Nanobody variants against a Pseudomonas leucine-rich repeat-containing protein

The target was a leucine-rich repeat-containing protein from Pseudomonas: MTVFFVRGESGADTSLRLDPQRPDFNMTTDFQHLTTRQSALSVTQLAEQQAKLSGPVGLFAKLCRQLRSHGRQSPLLEDIVRLEGRKRQWLAERAVQFALGLHGRRSEAENPFKGLVREDLCCIVFDEPSPHTLVERYAASEALRAQDSEYFVKLIATTRNTVERRIVFHGLLEHFDRLLPIEKSIYPLNYRTVQQAHLDHEEALYGALIKQQPIGTLLERHTPEWLLDNLSSFELSIDQACG

The starting nanobody, numbered sequentially along its chain, was: EVQLVESGGGLVQPGGSLRLSCAASGRMFLIFNMAWYRQAPGKGRELVAGITLKGFTDYADSVKGRFTISRDNAKNTLYLQMNSLRPEDTAVYYCAAGVTYGGGGGYYPPPHMDYWGQGTLVTVSS

Folding the sequences together gives this model.
């Protein structure tokens, strides 16, 4: 069981911990263990776990309803009282403040898990049994959603002409292929096939897009507008079959 | 660029029916959880019905049994069939799309929608 600490601890090489494309430290190992456990589950088991956590009658939905109705008095916040240590209690309290703000029971508050890499967020949300309280898992799930939303909003912003369609479908496929099995369970069974067919169609019309880095990496360093303007000069002379 | 365009609003008598449509531009429809929200004059915007990527639905208690949300992925269109309409259903109805993922998994609750339509007015009055 793994407990994640908020970014800010001293002594670590921050660039290595913030770059999921260069795994070589302890956080990557924890994610690999989670991935292995998830891969051992059947489709039915994955769907059941997903529904229990984030389905319409799952734990997160129940927490949200209680927060709106009872605020800080919500029964599902009682697991906080069992936490030992000031750091754990402080982190859980920050998650409470964030969740209350999100559901209109106070002013908005910063998400304590903002800035964690996707793999660390996944471990907080999906690892079972969890050392985190329900509200901490909820706050981490909202940070995960925000990262995916930001990625897709940026990706959609490349949608201006023929270049945007190839960029978009590459970006969608890359994102899907990095998902945990439980995360994939929310998508239609044919999702990857449909997106691949869209990419194949666009590449048949406009040529294969050859990139030196994943779309996500490029969008971390550059605006969608930059990608549109520079991808043709970056990829102009290359027309080769993918394969 | 995602554009959501609602249609099908209008004036209807109590007990009547309307079908709202929301056309989504682009080839990105399959990454969205979709929802209908409504806002009555002087009130906040409230969730009416949601539908996930896999087609699971959820409804506000006030409309359950009377309204049906559906999506047609081939046509990139979201629908709301509204039956047995009441005066309290009078509101501007908004189509919304959210790329919601993670532990909040595109199911419920959908606290954030990334794209919104401009709305279509539904008036239920005798």
């Amino acid at each position: 069981m793994t407990v994640f600490f908020v970014r800010g601890e001293s002594g670590a090489d921050t660039s290595l911990r913030l770059d999921p494309q260069r795994p070589d430290f302890n956080m990557t190992t924890d994610f690999q263990h989670l991935t292995t456990r998830q891969s051992a589950l059947s489709v039915t088991q994955l769907a059941e776990q997903q529904a229990k956590l984030s389905g319409p009658v799952g734990l997160f939905a129940k927490l949200c309803r209680q927060l709106r109705s009872h605020g800080r008095q919500s029964p599902l916040l009682e697991d906080i009282v069992r936490l030992e240590g000031r750091k754990r209690q402080w982190l859980a309290e920050r998650a409470v403040q964030f969740a209350l703000g999100l559901h209109g029971r106070r002013s908005e508050a910063e998400n304590p898990f903002k800035g964690l890499v996707r793999e660390d967020l996944c471990c907080i949300v999906f690892d079972e049994p969890s050392p985190h309280t329900l509200v901490e898992r909820y706050a981490a799930s909202e940070a995960l959603r925000a990262q995916d939303s930001e990625y897709f909003v940026k990706l959609i912003a490349t949608t201006r002409n023929t270049v945007e369609r190839r960029i978009v479908f590459h970006g969608l496929l890359e994102h899907f292929d990095r998902l945990l099995p439980i995360e994939k369970s929310i998508y239609p069974l044919n999702y990857r096939t449909v997106q691949q067919a869209h990419l194949d169609h666009e590449e048949a019309l406009y040529g294969a897009l050859i990139k030196q880095q994943p779309i996500g990496t490029l969008l971390e360093r550059h605006t969608p507008e930059w990608l549109l303007d520079n991808l043709s000069s970056f990829e102009l002379s290359i027309d080769q079959a993918c394969g | 660029e995602v554009q959501l365009v609602e249609s099908g609003g209008g004036l209807v008598q109590p007990g009547g029916s309307l079908r709202l449509s929301c056309a989504a531009s682009g080839r990105m429809f399959l990454i969205f959880n979709m929802a209908w929200y409504r806002q009555a004059p002087g009130k906040g915007r409230e969730l009416v019905a949601g539908i996930t990527l896999k087609g699971f639905t959820d409804y506000a208690d006030s409309v359950k049994g009377r309204f049906t949300i559906s999506r047609d992925n081939a046509k990139n269109t979201l629908y709301l069939q509204m039956n047995s309409l009441r005066p309290e259903d009078t509101a501007v109805y908004y189509c919304a799309a959210g790329v919601t993922y993670g532990g909040g998994g595109g199911y419920y609750p959908p606290p954030h929608m990334d794209y919104w339509g401009q709305g279509t007015l539904v008036t239920v009055s005798s």

All structures and changes in binding described here were computed rather than measured.

The predicted change in binding for the first candidate, Tyr101Asp, was a large decrease. In CDR3, the tyrosine had rested against target Asp148, Leu179, Glu183 and Ile186, whereas the mutant could not be placed reliably. Replacing a ring with a short, negative side chain beside two acids probably cost packing and added repulsion. The starting design remained the baseline.

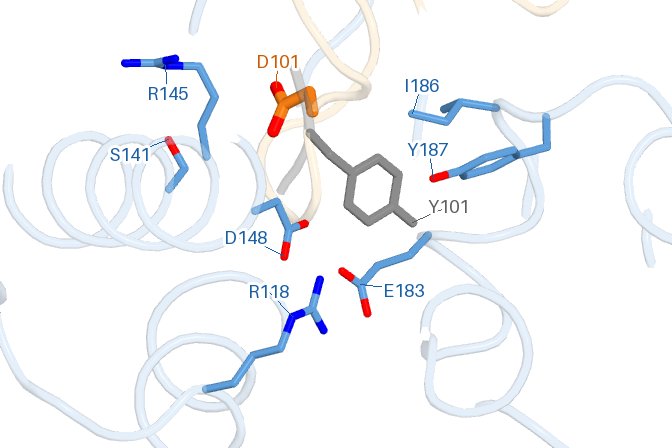
Tyr101Asp is shown with the old side chain gray, the new one orange and target residues, including Asp148, Glu183 and Ile186, blue. The close-ups each come from a single predicted structure, whose polar contacts are dashed; some don't hold up in repeat predictions, and the text doesn't count them.

Met28Thr+Phe56Ile was predicted to benefit binding and became the baseline. In CDR1, threonine kept methionine's contact with target Ile156 but gave up Val168 and Leu172. In CDR2, isoleucine grazed target Pro56, where phenylalanine had made no lasting contact, and binder Val99 gained packing against target Ser149. Methionine's reach seemed dispensable, but neither mutation could be credited alone.

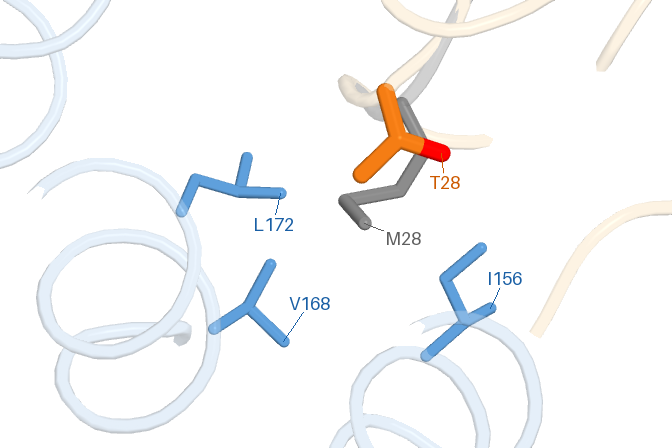
Met28Thr is shown with target Ile156, Val168 and Leu172.

Carrying Gly106Asn, the nanobody was expected to bind about as well as the baseline, which was kept. This CDR3 glycine had brushed target Gln50 and Ser54, and asparagine made similarly faint contacts with Ser54, Phe60, Tyr138 and Glu142. Binder Glu1 lost a backbone hydrogen bond to target Ile156, and binder Leu30 left target Tyr191, at no evident net cost.

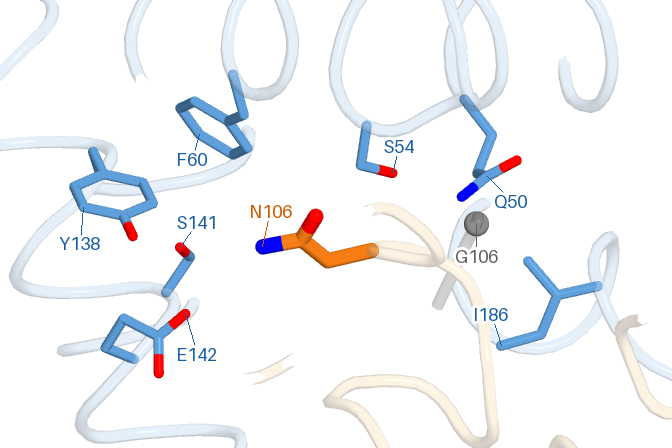
Gly106Asn is shown with target Ser54, Phe60, Tyr138 and Glu142.

Next to the baseline, Thr100Val+His112Tyr+Asp114His was predicted to bind far worse and was dropped. Within CDR3, Thr100 had packed against target Ile186 and Tyr187, His112 had lain against target Arg145, and Asp114 had hydrogen-bonded to target Ser149. The candidate had no dependable bound structure, so the effects of the lost hydroxyl, larger ring and missing carboxylate could not be separated.

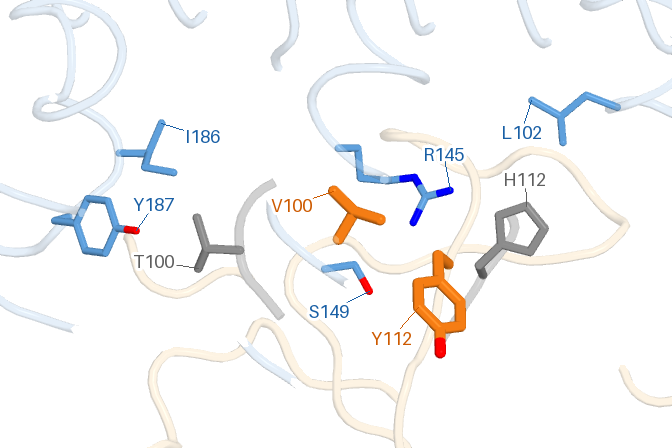
His112Tyr and Thr100Val are laid onto the earlier design's pose, with target Leu102, Arg145, Ile186 and Tyr187.

For Leu53Thr+Val99Tyr+Asp114Tyr, the computed result was a steep fall in binding, leaving the baseline in place. CDR2 Leu53 had met target Ile186 and Tyr187, CDR3 Val99 had met target Ser149 and Phe152, and binder Asp114 had bonded to that same serine. Again, no convincing arrangement emerged. Both triple mutants replaced Asp114, which suggested that its hydrogen bond mattered, although neither isolated it.

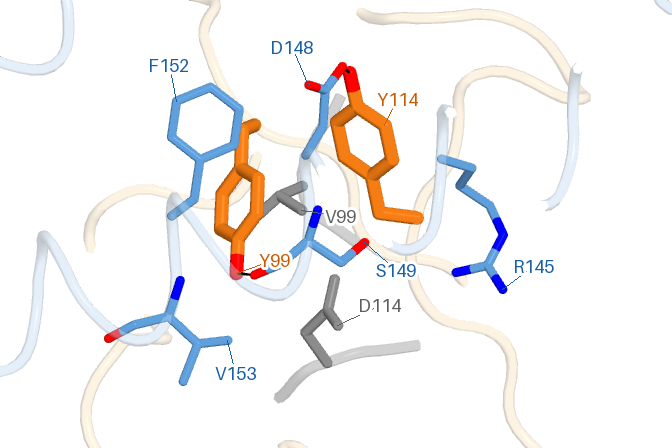
Val99Tyr and Asp114Tyr are shown with target Ser149, Phe152 and Val153.

Ile56Val+Gly103Ile+Gly105Thr was roughly neutral for predicted binding and was not retained. Valine settled against target Pro56, which isoleucine had only skimmed. In CDR3, position 103 traded light contacts with target Phe60, Phe126 and Leu144 for Ser54 and Ser141. Position 105 stayed near target Ser54 and exchanged Gln50 and Ile186 for Phe60 and Ala61, still loosely. Binder Tyr107 left target Pro56 and binder Glu1 lost its bond to target Ile156, perhaps offsetting any gain.

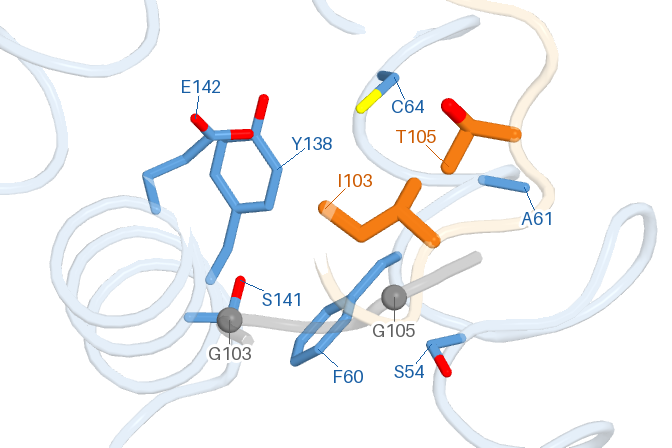
Gly103Ile and Gly105Thr are shown near target Ser54, Phe60, Ala61 and Ser141, with the old binder laid onto the new pose.

With Tyr101His+Gly102Arg, modelled binding was little different, and the baseline stood. Tyrosine had leaned on target Arg145, while histidine packed against Asp148, Phe152, Ile186 and Tyr187 and hydrogen-bonded to the last. A polar ring therefore seemed acceptable where aspartate had not been. The neighbouring arginine replaced glycine's faint contacts with a salt bridge to target Glu142, but also approached target Arg145, so attraction and repulsion may have cancelled.

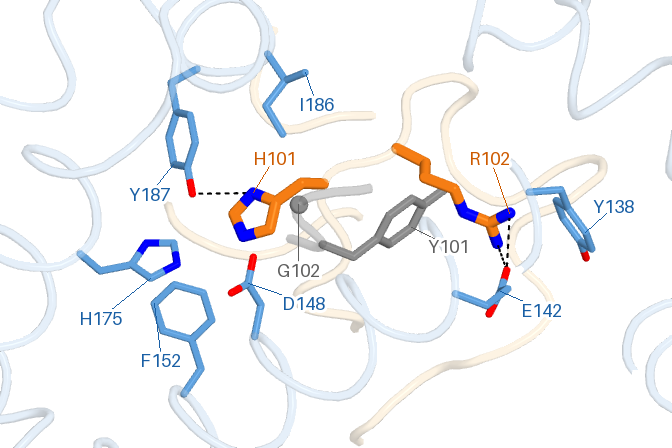
Tyr101His and Gly102Arg are shown with target Glu142, Asp148, Phe152 and Tyr187.

Compared with the baseline, Pro111Val was predicted to bind better, and it was carried forward. Both residues at this CDR3 position packed against target Leu102, and binder Tyr107 lost contact with target Pro56, so the contacts did not explain the gain. Removing proline's backbone constraint may have let the loop sit more comfortably.

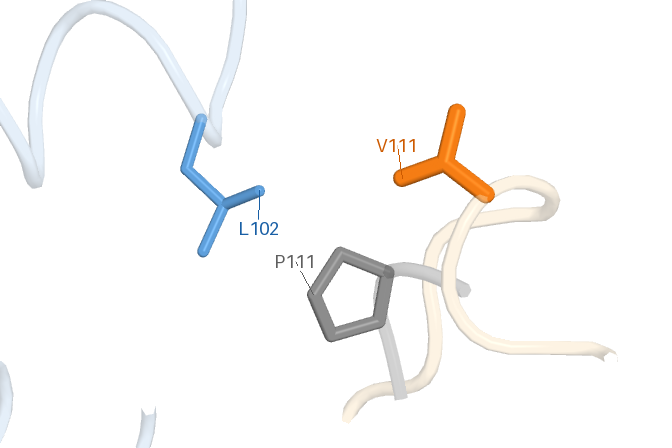
Pro111Val is shown beside target Leu102, with the old binder laid onto the new pose.

The calculation for Thr100Tyr+Tyr115Phe gave essentially no change in binding, and the pair was set aside. The larger residue at 100 still rested on target Ile186. At the end of CDR3, the ring at 115 shifted from target Ile156 to Val153, another hydrophobic partner. Binder Thr28, Leu30 and Tyr101 lost their respective contacts with target Ile156, Tyr191 and Arg145.

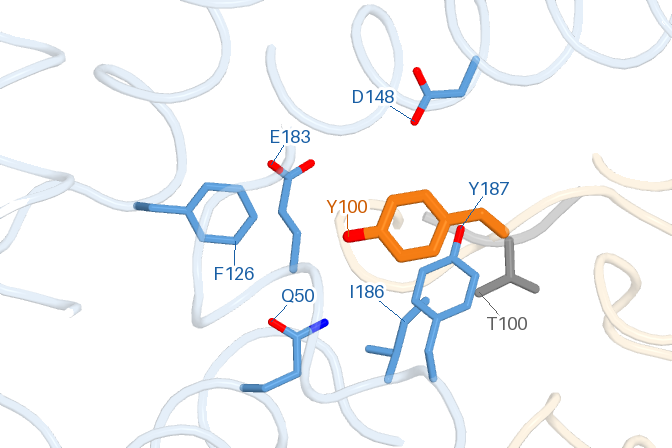
Thr100Tyr is shown with target Glu183, Ile186 and Tyr187.

Tyr107Arg+His112Asn was strongly detrimental to predicted binding and was discarded. CDR3 Tyr107 had lain against target Cys64 and His103, whereas arginine moved to target Tyr138 and formed a salt bridge with Glu142. Binder His112 had packed against and hydrogen-bonded to both target Glu142 and Arg145, but asparagine kept only the Arg145 packing. Binder Thr28, Leu30 and Lys54 also lost contacts. The new salt bridge apparently could not make up for these losses.

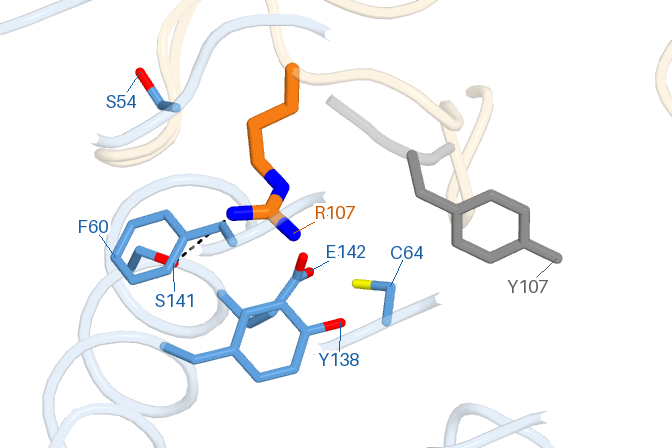
Tyr107Arg is shown near target Cys64, Tyr138 and Glu142, with the old binder laid onto the new pose.

Bearing Gly105Leu+His112Gln, the nanobody was expected to be a weaker binder than the baseline, which stayed. Leucine found no stable partner where glycine had brushed target Ser54. Glutamine preserved much of histidine's role, bonding to target Glu142, making a backbone hydrogen bond with Arg145 and packing against Leu102 and Arg145. Binder Arg27 and Tyr101 gained bonds to target His198 and Glu183 respectively, while binder Leu30, Lys54 and Thr100 lost packing. Either mutation could have caused the decline.

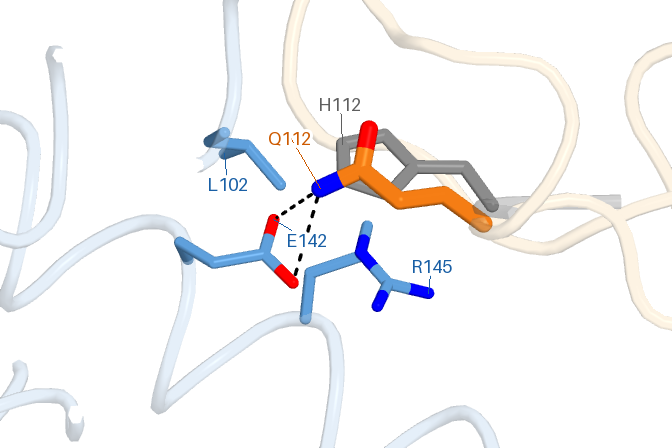
His112Gln is shown with target Leu102, Glu142 and Arg145.

Relative to the baseline, Gly102Arg+Tyr115Phe bound worse in the prediction and was not kept. Glycine had sat lightly against target Phe126, Glu183 and Ile186. This time arginine formed no salt bridge and only grazed target Ser54 and Pro56. Phenylalanine kept the contact with target Ile156, but binder Thr28, Leu30 and Lys54 lost packing. Each mutation had appeared in a neutral pair, so their effects probably depended on the surrounding sequence.

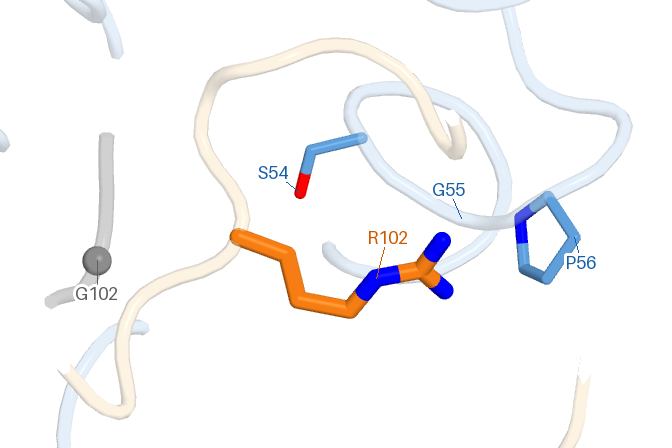
Gly102Arg is shown near target Ser54, Gly55 and Pro56, with the old binder laid onto the new pose.

The predicted effect of Arg27Pro+Gly104Val+Tyr107Met was an increase in binding, making it the baseline. CDR1 Arg27 had packed against target Phe169 and paired with Glu202. In CDR3, Gly104 had skimmed target Ser54, and Tyr107 had met target Cys64 and His103. None of the replacements held a steady contact, so the benefit was probably indirect. Binder Tyr101 exchanged target Asp148 for packing against Phe126 and a hydrogen bond to Glu183, and binder Gly103 bonded backbone to backbone with target Ser54, although binder Thr100 left target Ile186.

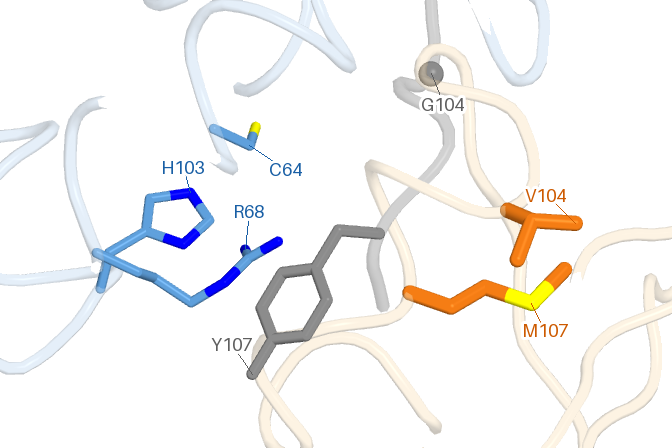
Tyr107Met and Gly104Val are shown with target Cys64, Arg68 and His103.

Val99Phe was about neutral for computed binding and was not adopted. Valine had packed against target Arg145, Ser149 and Phe152, and the ring gave up Ser149 while reaching Asp148 and Tyr187. Binder Met107 gained target Ala61, but binder Leu53 lost target Tyr187, suggesting that the extra bulk mostly redistributed packing.

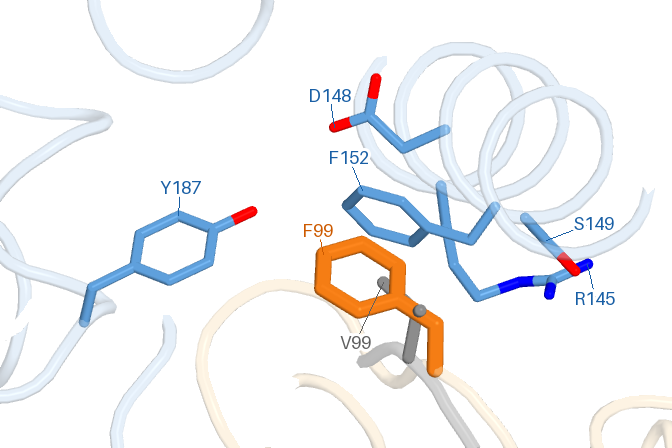
Val99Phe is shown with target Arg145, Asp148, Ser149, Phe152 and Tyr187.

The best design carried Arg27Pro+Met28Thr+Phe56Ile+Gly104Val+Tyr107Met+Pro111Val, had a confidently modelled interface and was predicted to bind far better than the start: EVQLVESGGGLVQPGGSLRLSCAASGPTFLIFNMAWYRQAPGKGRELVAGITLKGITDYADSVKGRFTISRDNAKNTLYLQMNSLRPEDTAVYYCAAGVTYGGVGGMYPPVHMDYWGQGTLVTVSS

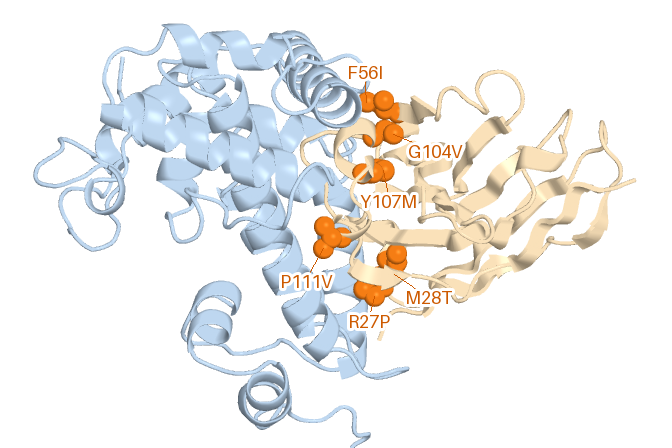
The final complex is shown with the target pale blue, the binder pale orange and side chains that differ from the start as orange spheres.

Overall, the predictions favored a polar ring at binder position 101, where the final tyrosine bonded to target Arg118 and Glu183 and packed among Phe126, Leu144, Arg145 and Ile186. They also favored histidine at 112, beside target Glu142 and Arg145, and aspartate at 114, bonded to target Ser149, although both were only mutated in combinations. At 111, valine was preferred to proline.

Hydrophobic packing supplied much of the remaining modelled interface. Binder Val2, Ile31 and Phe32 gathered around target Ile156, valine or phenylalanine at 99 covered target Phe152, and a ring at 115 met target Val153. In CDR2, Leu53 and Lys54 lay against target Tyr187 and Pro188, and Ile56 against target Pro56. The predictions argued against aspartate at 101 and the combinations replacing binder His112 or Asp114, and showed no advantage for candidates that placed arginine at 102 or 107, even when it formed a salt bridge.